Minibinder variants against nucleoside diphosphate kinase B

The target is nucleoside diphosphate kinase B: LSGVQERTLIAVKPDGVQRRLVGQIIQRFEQRGFKLVGLKMVQVSEDLLSQHYGQLRTKPFYPSLLHYMTSGPVVAMVWEGHNVVQTSRSMVGHTNPAEARAGTVRGDFSIHVSRNVVHASDSQEGAQREIQLWFQGKELLNWDCCDQSITCEV

The starting binder is: MSPRIEELIGRLDAAALAGDARAFRRIRRELLRTIEREDPSEGDRDAAIDILEAFDFVLDEALRRQ

This is the structural model for those sequences.
Amino acid sequence: LSGVQERTLIAVKPDGVQRRLVGQIIQRFEQRGFKLVGLKMVQVSEDLLSQHYGQLRTKPFYPSLLHYMTSGPVVAMVWEGHNVVQTSRSMVGHTNPAEARAGTVRGDFSIHVSRNVVHASDSQEGAQREIQLWFQGKELLNWDCCDQSITCEV
Amino acid sequence: MSPRIEELIGRLDAAALAGDARAFRRIRRELLRTIEREDPSEGDRDAAIDILEAFDFVLDEALRRQ
Repeated sequence: LSGVQERTLIAVKPDGVQRRLVGQIIQRFEQRGFKLVGLKMVQVSEDLLSQHYGQLRTKPFYPSLLHYMTSGPVVAMVWEGHNVVQTSRSMVGHTNPAEARAGTVRGDFSIHVSRNVVHASDSQEGAQREIQLWFQGKELLNWDCCDQSITCEV
Repeated sequence: MSPRIEELIGRLDAAALAGDARAFRRIRRELLRTIEREDPSEGDRDAAIDILEAFDFVLDEALRRQ
């Protein structure tokens, strides 16, 4: 059946955490109606990064990439909702901040080309692999929004 | 990633580790122009930008030691 909702991985990189952008990023995803199903602040291990980056781990520049990504904590999140993978890519914007549109995370917060603040999974298949890599099943919650804008109220 | 992008990445890494800000800025500009010209896949573009971000961090550290 098609009851399984689509999920994606969103990670605020060390620079984004240092710039205190976590709350603003969370707010944008909630305002777009997505459901938060996992959230943690984590000091990323070398093992996780080697799996995340795959073949890049054999490149001469990998030590620099590893150094940056372990330089401080990352905030990792899993968001759920209809078409969340593609919609989150649109919300995050183009990876080059000069080309990112206003109203996207990268366009609003990433001033330097090399200072993207957020990772977003780029496909459903990628999201499934990244979520399994970054989160244990017990760190993800299946819960029901009250549907109404429901809300429950309120 | 293309061989040209990988070559520029290697030169940029070396400049960052050496704290050579002038070479770093020059090579970074060339890398960004090359990425725009070649218009790689979104995954390759994301990877290249992550790598650039790491090199900026490494350069900043090297400069602070001076």

All structures and binding effects described here come from computation, not measurement.

The first mutant carries G43A and A54Y, both in binder helix 3. G43 only grazes target D122, while A54 rests against target L65 and Y68. Here's what the pair does to this binder: it sharply lowers predicted affinity. No reliable binding pose emerges. A tyrosine may be too large for the space that alanine fills, though G43A could also contribute. The starting design remains the current lead.

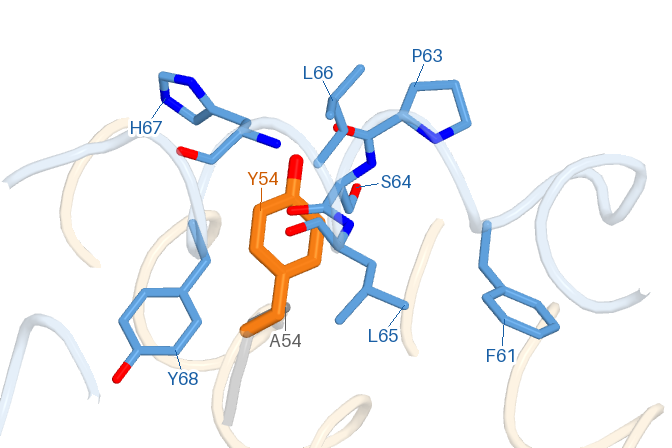
A54Y laid onto the earlier pose near target L65 and Y68, with the old side chain gray, the new one orange and target residues blue. In every panel, a dashed line is a polar contact in that particular model; the text follows the consensus of the predictions, so the two can differ.

E42Y and F57W alter opposite ends of helix 3, where E42 forms a salt bridge with target R89 and F57 lies against target H67, Y68 and S71. Summary for this mutant: a predicted setback. Y42 touches target R89 and D122, and W57 keeps the same partners as F57. Binder D46 also loses its bridge to R89, so the loss of charge pairing there is a plausible cause.

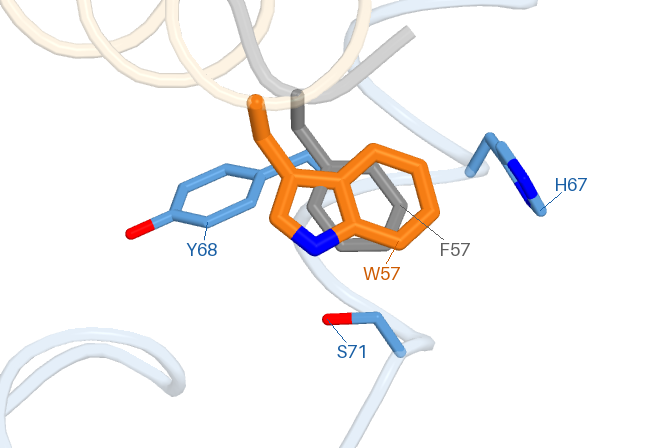
F57W beside target H67, Y68 and S71.

I49F and D60R also fall in helix 3. I49 contacts target N116, and D60 pairs with target R115. What this mutant does to modelled binding, relative to the current lead, is improve it. F49 lies against target T95, and R60 forms a salt bridge with target D15. Either the larger ring or a positive charge near D15, which sits close to binder E53, could explain the gain. Both mutations are carried forward.

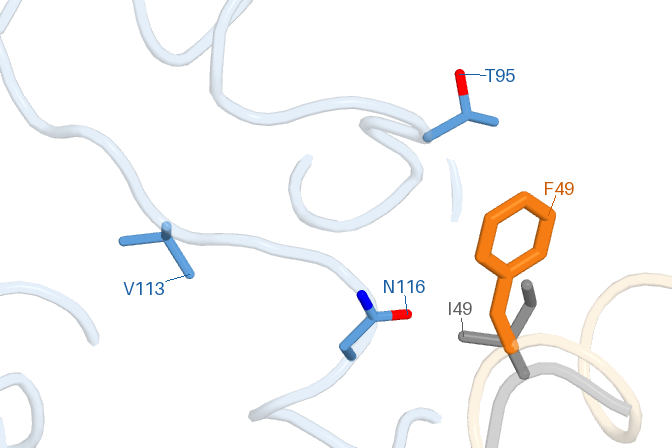
I49F with target T95, V113 and N116.

The next mutant combines D46W and A54I in helix 3, replacing the aspartate that pairs with target R89 and the alanine facing target L65 and Y68. Predicted affinity goes down steeply, and the binder cannot be placed with confidence. Crowding at position 54 is again a suspect, as is the exchange of a paired charge for a bulky ring.

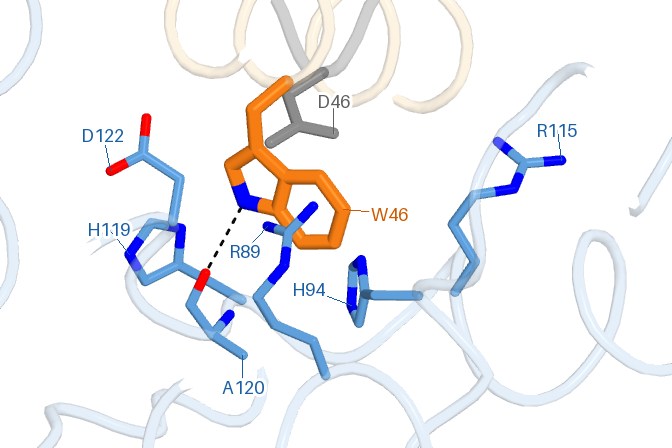
D46W among target R89, H94, H119 and D122.

D46G and R60V remove the binder side chains that form salt bridges with target R89 and D15, respectively. Here's what they do to the current lead: they greatly lower its computed affinity. Neither new residue holds a steady contact, and the binder shifts, bringing its F49 against target R115. The charge pairs may help hold helix 3 in position, and glycine may also make the helix less stable.

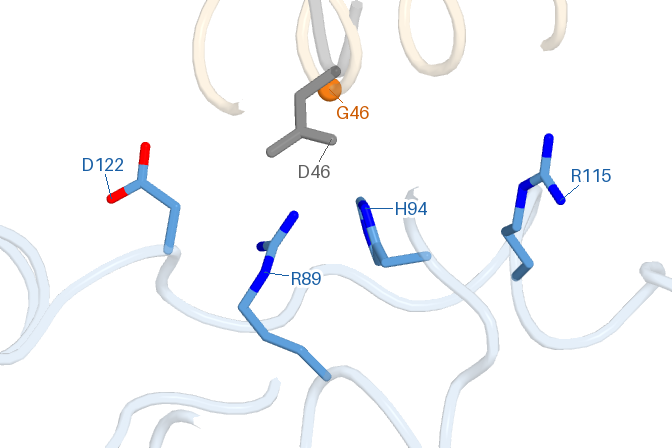
D46G near target R89, H94 and D122.

T34E changes a helix 2 residue with no lasting target contact, and F49H changes the ring that lies on target T95. Summary for the pair: an essentially neutral change in predicted binding, so the current lead stays. E34 remains out of contact, while H49 touches target T95 and N96. This fairly polar patch seems to accept a polar ring about as well as a nonpolar one.

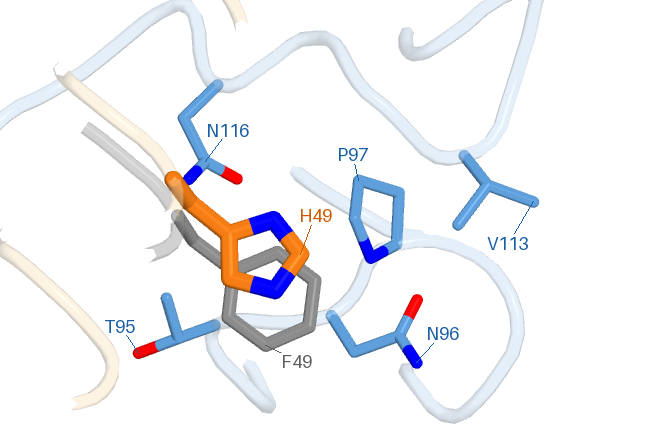
F49H beside target T95, N96 and P97.

D46E lengthens the acid that pairs with target R89, and F57I replaces the ring on target H67, Y68 and S71. What this mutant does to predicted binding is reduce it greatly. E46 turns to target K13, T95 and H119, while I57 retains only target Y68. Binder E53 loses its own bridge to K13, and binder D13 lets go of target F61 and S64. The longer acid may compete for the lysine, and isoleucine probably covers its patch less well.

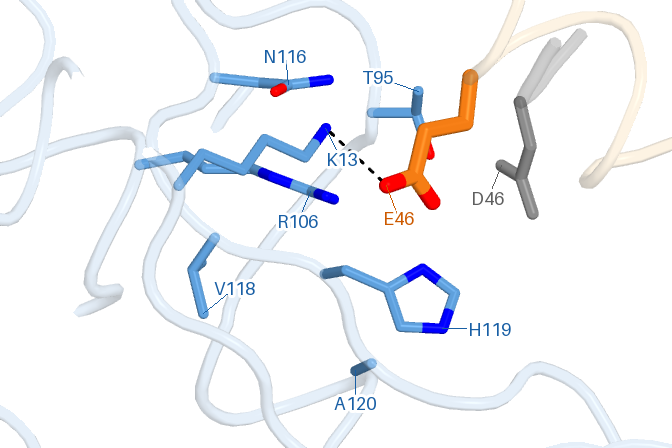
D46E with target K13, T95 and H119.

E53Q, F57W and E61S run along one face of helix 3. E53 pairs with target K13 and hydrogen bonds to target Y68, despite lying near the target's acidic D15. F57 covers target H67, Y68 and S71, and E61 hydrogen bonds to that histidine. Predicted affinity for this mutant goes down. Q53 hydrogen bonds to target K13, D15 and Y68, W57 finds no new partner, and S61 has no stable contact. The new hydrogen bonds may not repay the lost salt bridge and histidine contact.

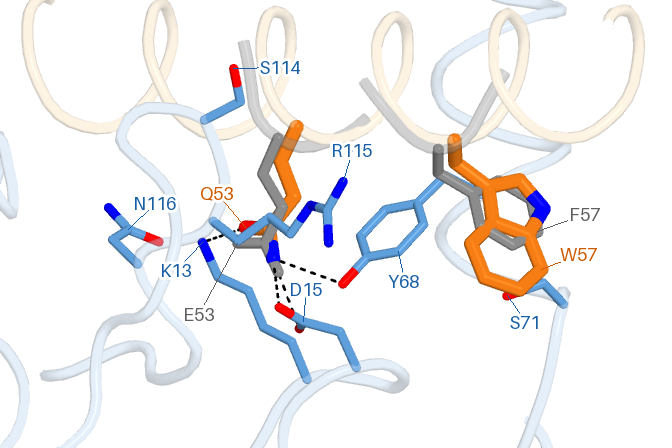
E53Q and F57W with target K13, D15, Y68 and S71.

L17Q changes a helix 1 leucine that just brushes target S64, and F57M replaces the ring over target H67, Y68 and S71. Here's what the two do to this binder: they lower its expected affinity. Both new residues keep the same neighbours, but binder D13 loses target F61 and S64, and binder E53 loses its bridge to target K13. The local contacts do not explain these more distant losses.

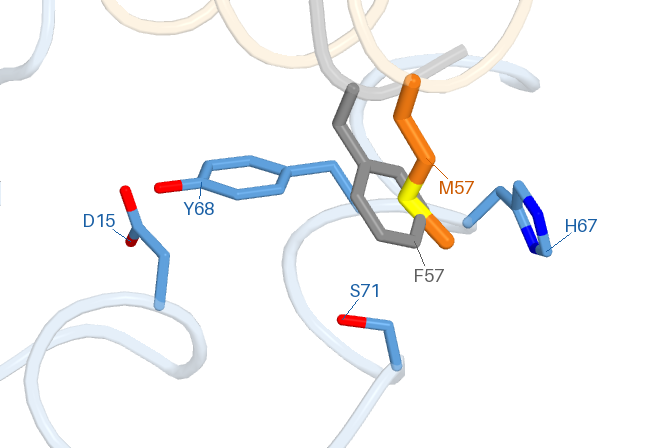
F57M against target H67, Y68 and S71.

In the A54L and E61Y mutant, the residues replaced are the alanine against target L65 and Y68 and the glutamate bonded to target H67. Summary for this mutant: a large predicted setback, with no dependable pose. Tyrosine, isoleucine and leucine at binder position 54 all give this result. Each comes with another mutation, but together they suggest room for only a small side chain.

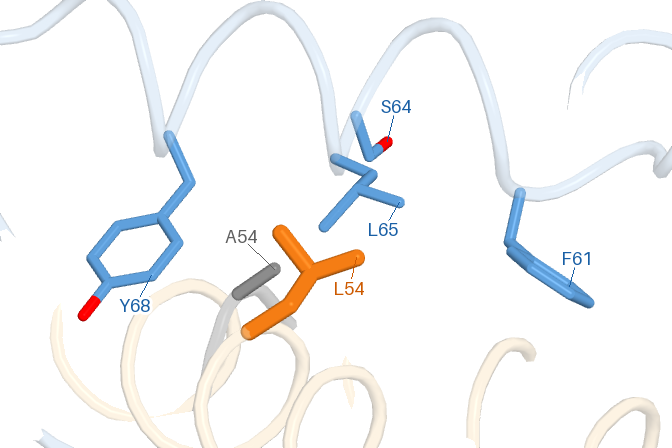
A54L among target F61, S64, L65 and Y68.

D50R, F55Y and E61D all lie in helix 3. D50 pairs with target K13, F55 rests on target F61 and S64, and E61 bonds to target H67. What the trio does to computed binding, relative to the current lead, is reduce it severely. The binder adopts a different pose, with R50 paired to target D122, Y55 touching only target F61, and D61 disengaged. Reversing the charge beside a lysine is a likely cause, though it is not tested alone.

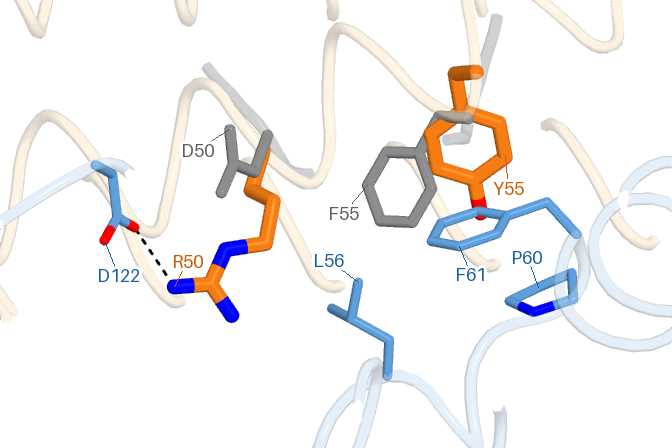
D50R and F55Y near target F61 and D122, with the old binder laid onto the new pose.

I51F and F55L move an aromatic ring by one turn of helix 3. Both old residues touch target F61, and F55 also touches target S64. Predicted affinity goes up, and this mutant becomes the current lead. F51 reaches target L56, F61 and L65, while L55 only skims target S64. Binder M1 and E6 also settle against target F61. Fuller coverage of this hydrophobic patch probably outweighs the contact given up at position 55.

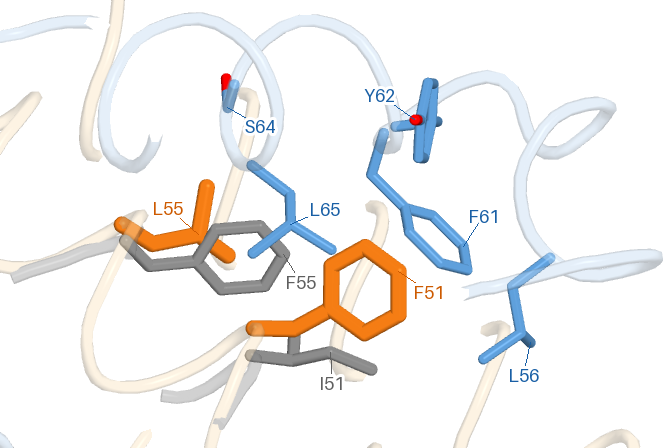
I51F and F55L with target L56, F61, S64 and L65.

F49W, L52I and L55M change the middle of helix 3. In the current lead, F49 sits against target N116, while L52 and L55 make only glancing contact with target V113 and S64, respectively. Here's what the three do to this binder: they raise its predicted affinity. W49 spreads across target T95, N96, P97 and S114, I52 meets S114 too, and M55 contacts target F61 and S64. Binder D56 gains a salt bridge with target R115, although it also nears the target's acidic D15. Better packing at any of the three sites could contribute, and all three mutations are kept.

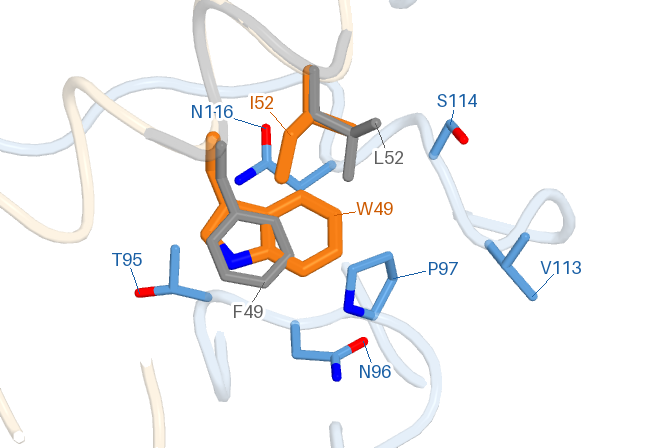
F49W and L52I beside target T95, N96, P97 and S114.

F51I and M55W put the aromatic bulk back at position 55. F51 contacts target L56, F61 and L65, and M55 contacts target F61 and S64. Summary for the pair: a major setback in modelled binding. Each new residue touches only target F61, the pose shifts, and binder E6 loses its salt bridge with target K59. The patch appears to suit a ring at 51 with a slimmer neighbour at 55.

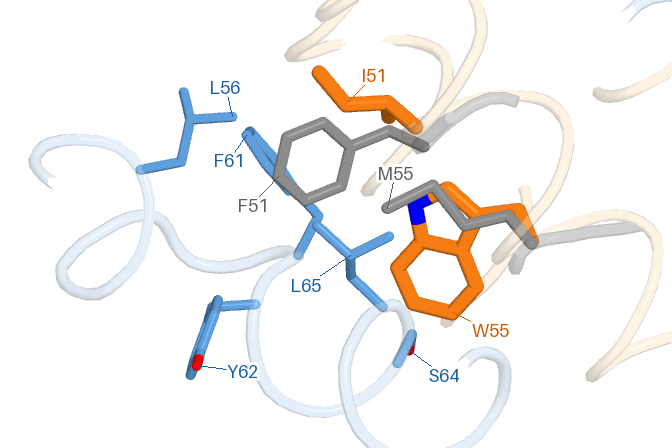
F51I and M55W near target L56, F61, S64 and L65.

D46Y and E53Y replace two binder acids with tyrosines. D46 pairs with target R89 and hydrogen bonds to target T95, while E53 engages the target's K13, Y68, R115 and V117 backbone. What this mutant does to predicted binding is reduce it sharply. Y46 meets target H94 and H119, and Y53 meets target D15, Y68, N116 and V117, but both salt bridges vanish and the binder moves. Added bulk seems a poor substitute for charge in this region.

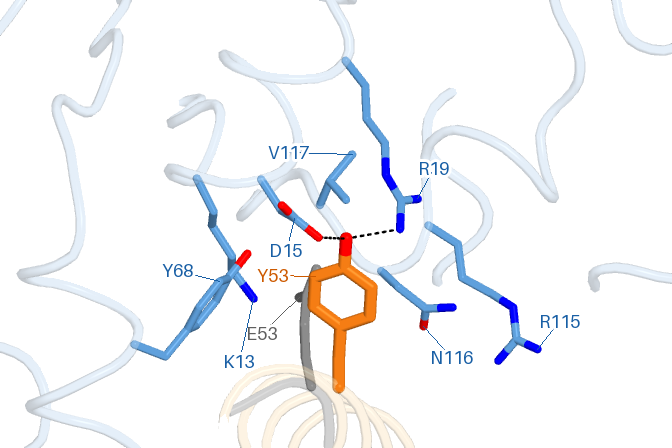
E53Y with target K13, D15, Y68, N116 and V117.

D13E, W49M and E53A span helices 1 and 3. D13 touches target F61 and hydrogen bonds to target S64, W49 covers target T95, N96, P97 and S114, and E53 pairs with target K13. Predicted affinity goes down a long way. E13 keeps the hydrogen bond, but M49 reaches only target N116 and A53 only target Y68. Losing both the broad ring and the salt bridge probably accounts for much of the drop.

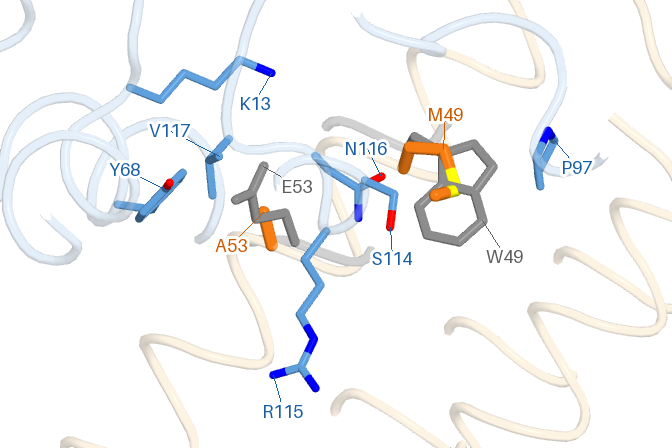
E53A and W49M among target K13, Y68, P97 and N116.

W49F and E53A shrink the ring on the target's T95 to P97 stretch and remove the acid paired with target K13. Here's what they do to the current lead: they lower its computed affinity. F49 retains target T95 and N96, A53 touches only target Y68, and binder R60 loses its bridge to target D15. The drop is milder than in the preceding mutant, which fits a preference for a ring at 49, although that mutant also carries D13E.

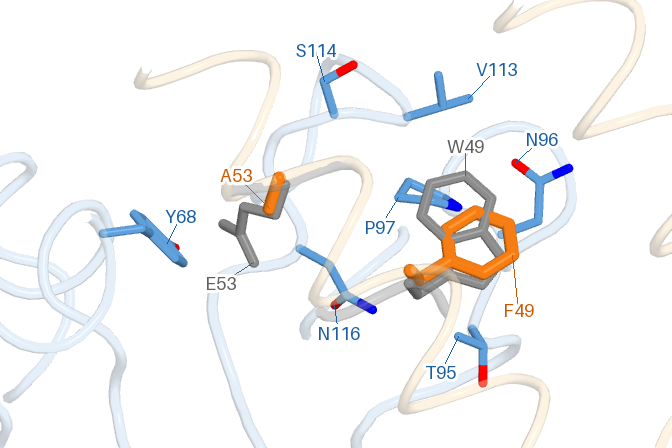
W49F and E53A with target Y68, T95, N96 and P97.

The best design overall is the lead produced by F49W, L52I and L55M. It differs from the start by I49W, I51F, L52I, F55M and D60R, has a confidently modelled interface, and is predicted to bind far better.

Its sequence is: MSPRIEELIGRLDAAALAGDARAFRRIRRELLRTIEREDPSEGDRDAAWDFIEAMDFVLREALRRQ

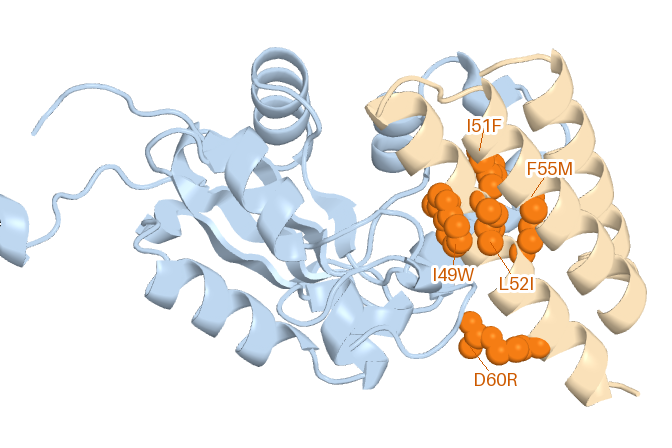
The whole final complex, with the target pale blue, the binder pale orange and side chains that differ from the start as orange spheres.

The predictions favor an interface carried by binder helix 3, with support from E6, I9 and D13 of helix 1 around target K59, F61 and S64. They favor a broad aromatic at binder position 49 over target T95 to P97, phenylalanine at 51 against target L56, F61 and L65, and phenylalanine at 57 over target H67, Y68 and S71. Medium-sized nonpolar side chains suit binder positions 52 and 55. The preferred polar arrangement places binder E42 and D46 by target R89, binder D50 and E53 by target K13, binder R60 by target D15, and binder E61 by target H67.

On the binder, the predictions argue against bulky residues at 54, tryptophan at 55 in place of the ring at 51, a longer acid at 46, and removing or reversing the charges that face target K13 and R89. Every mutant changes several residues together, so these preferences for individual positions remain inferences.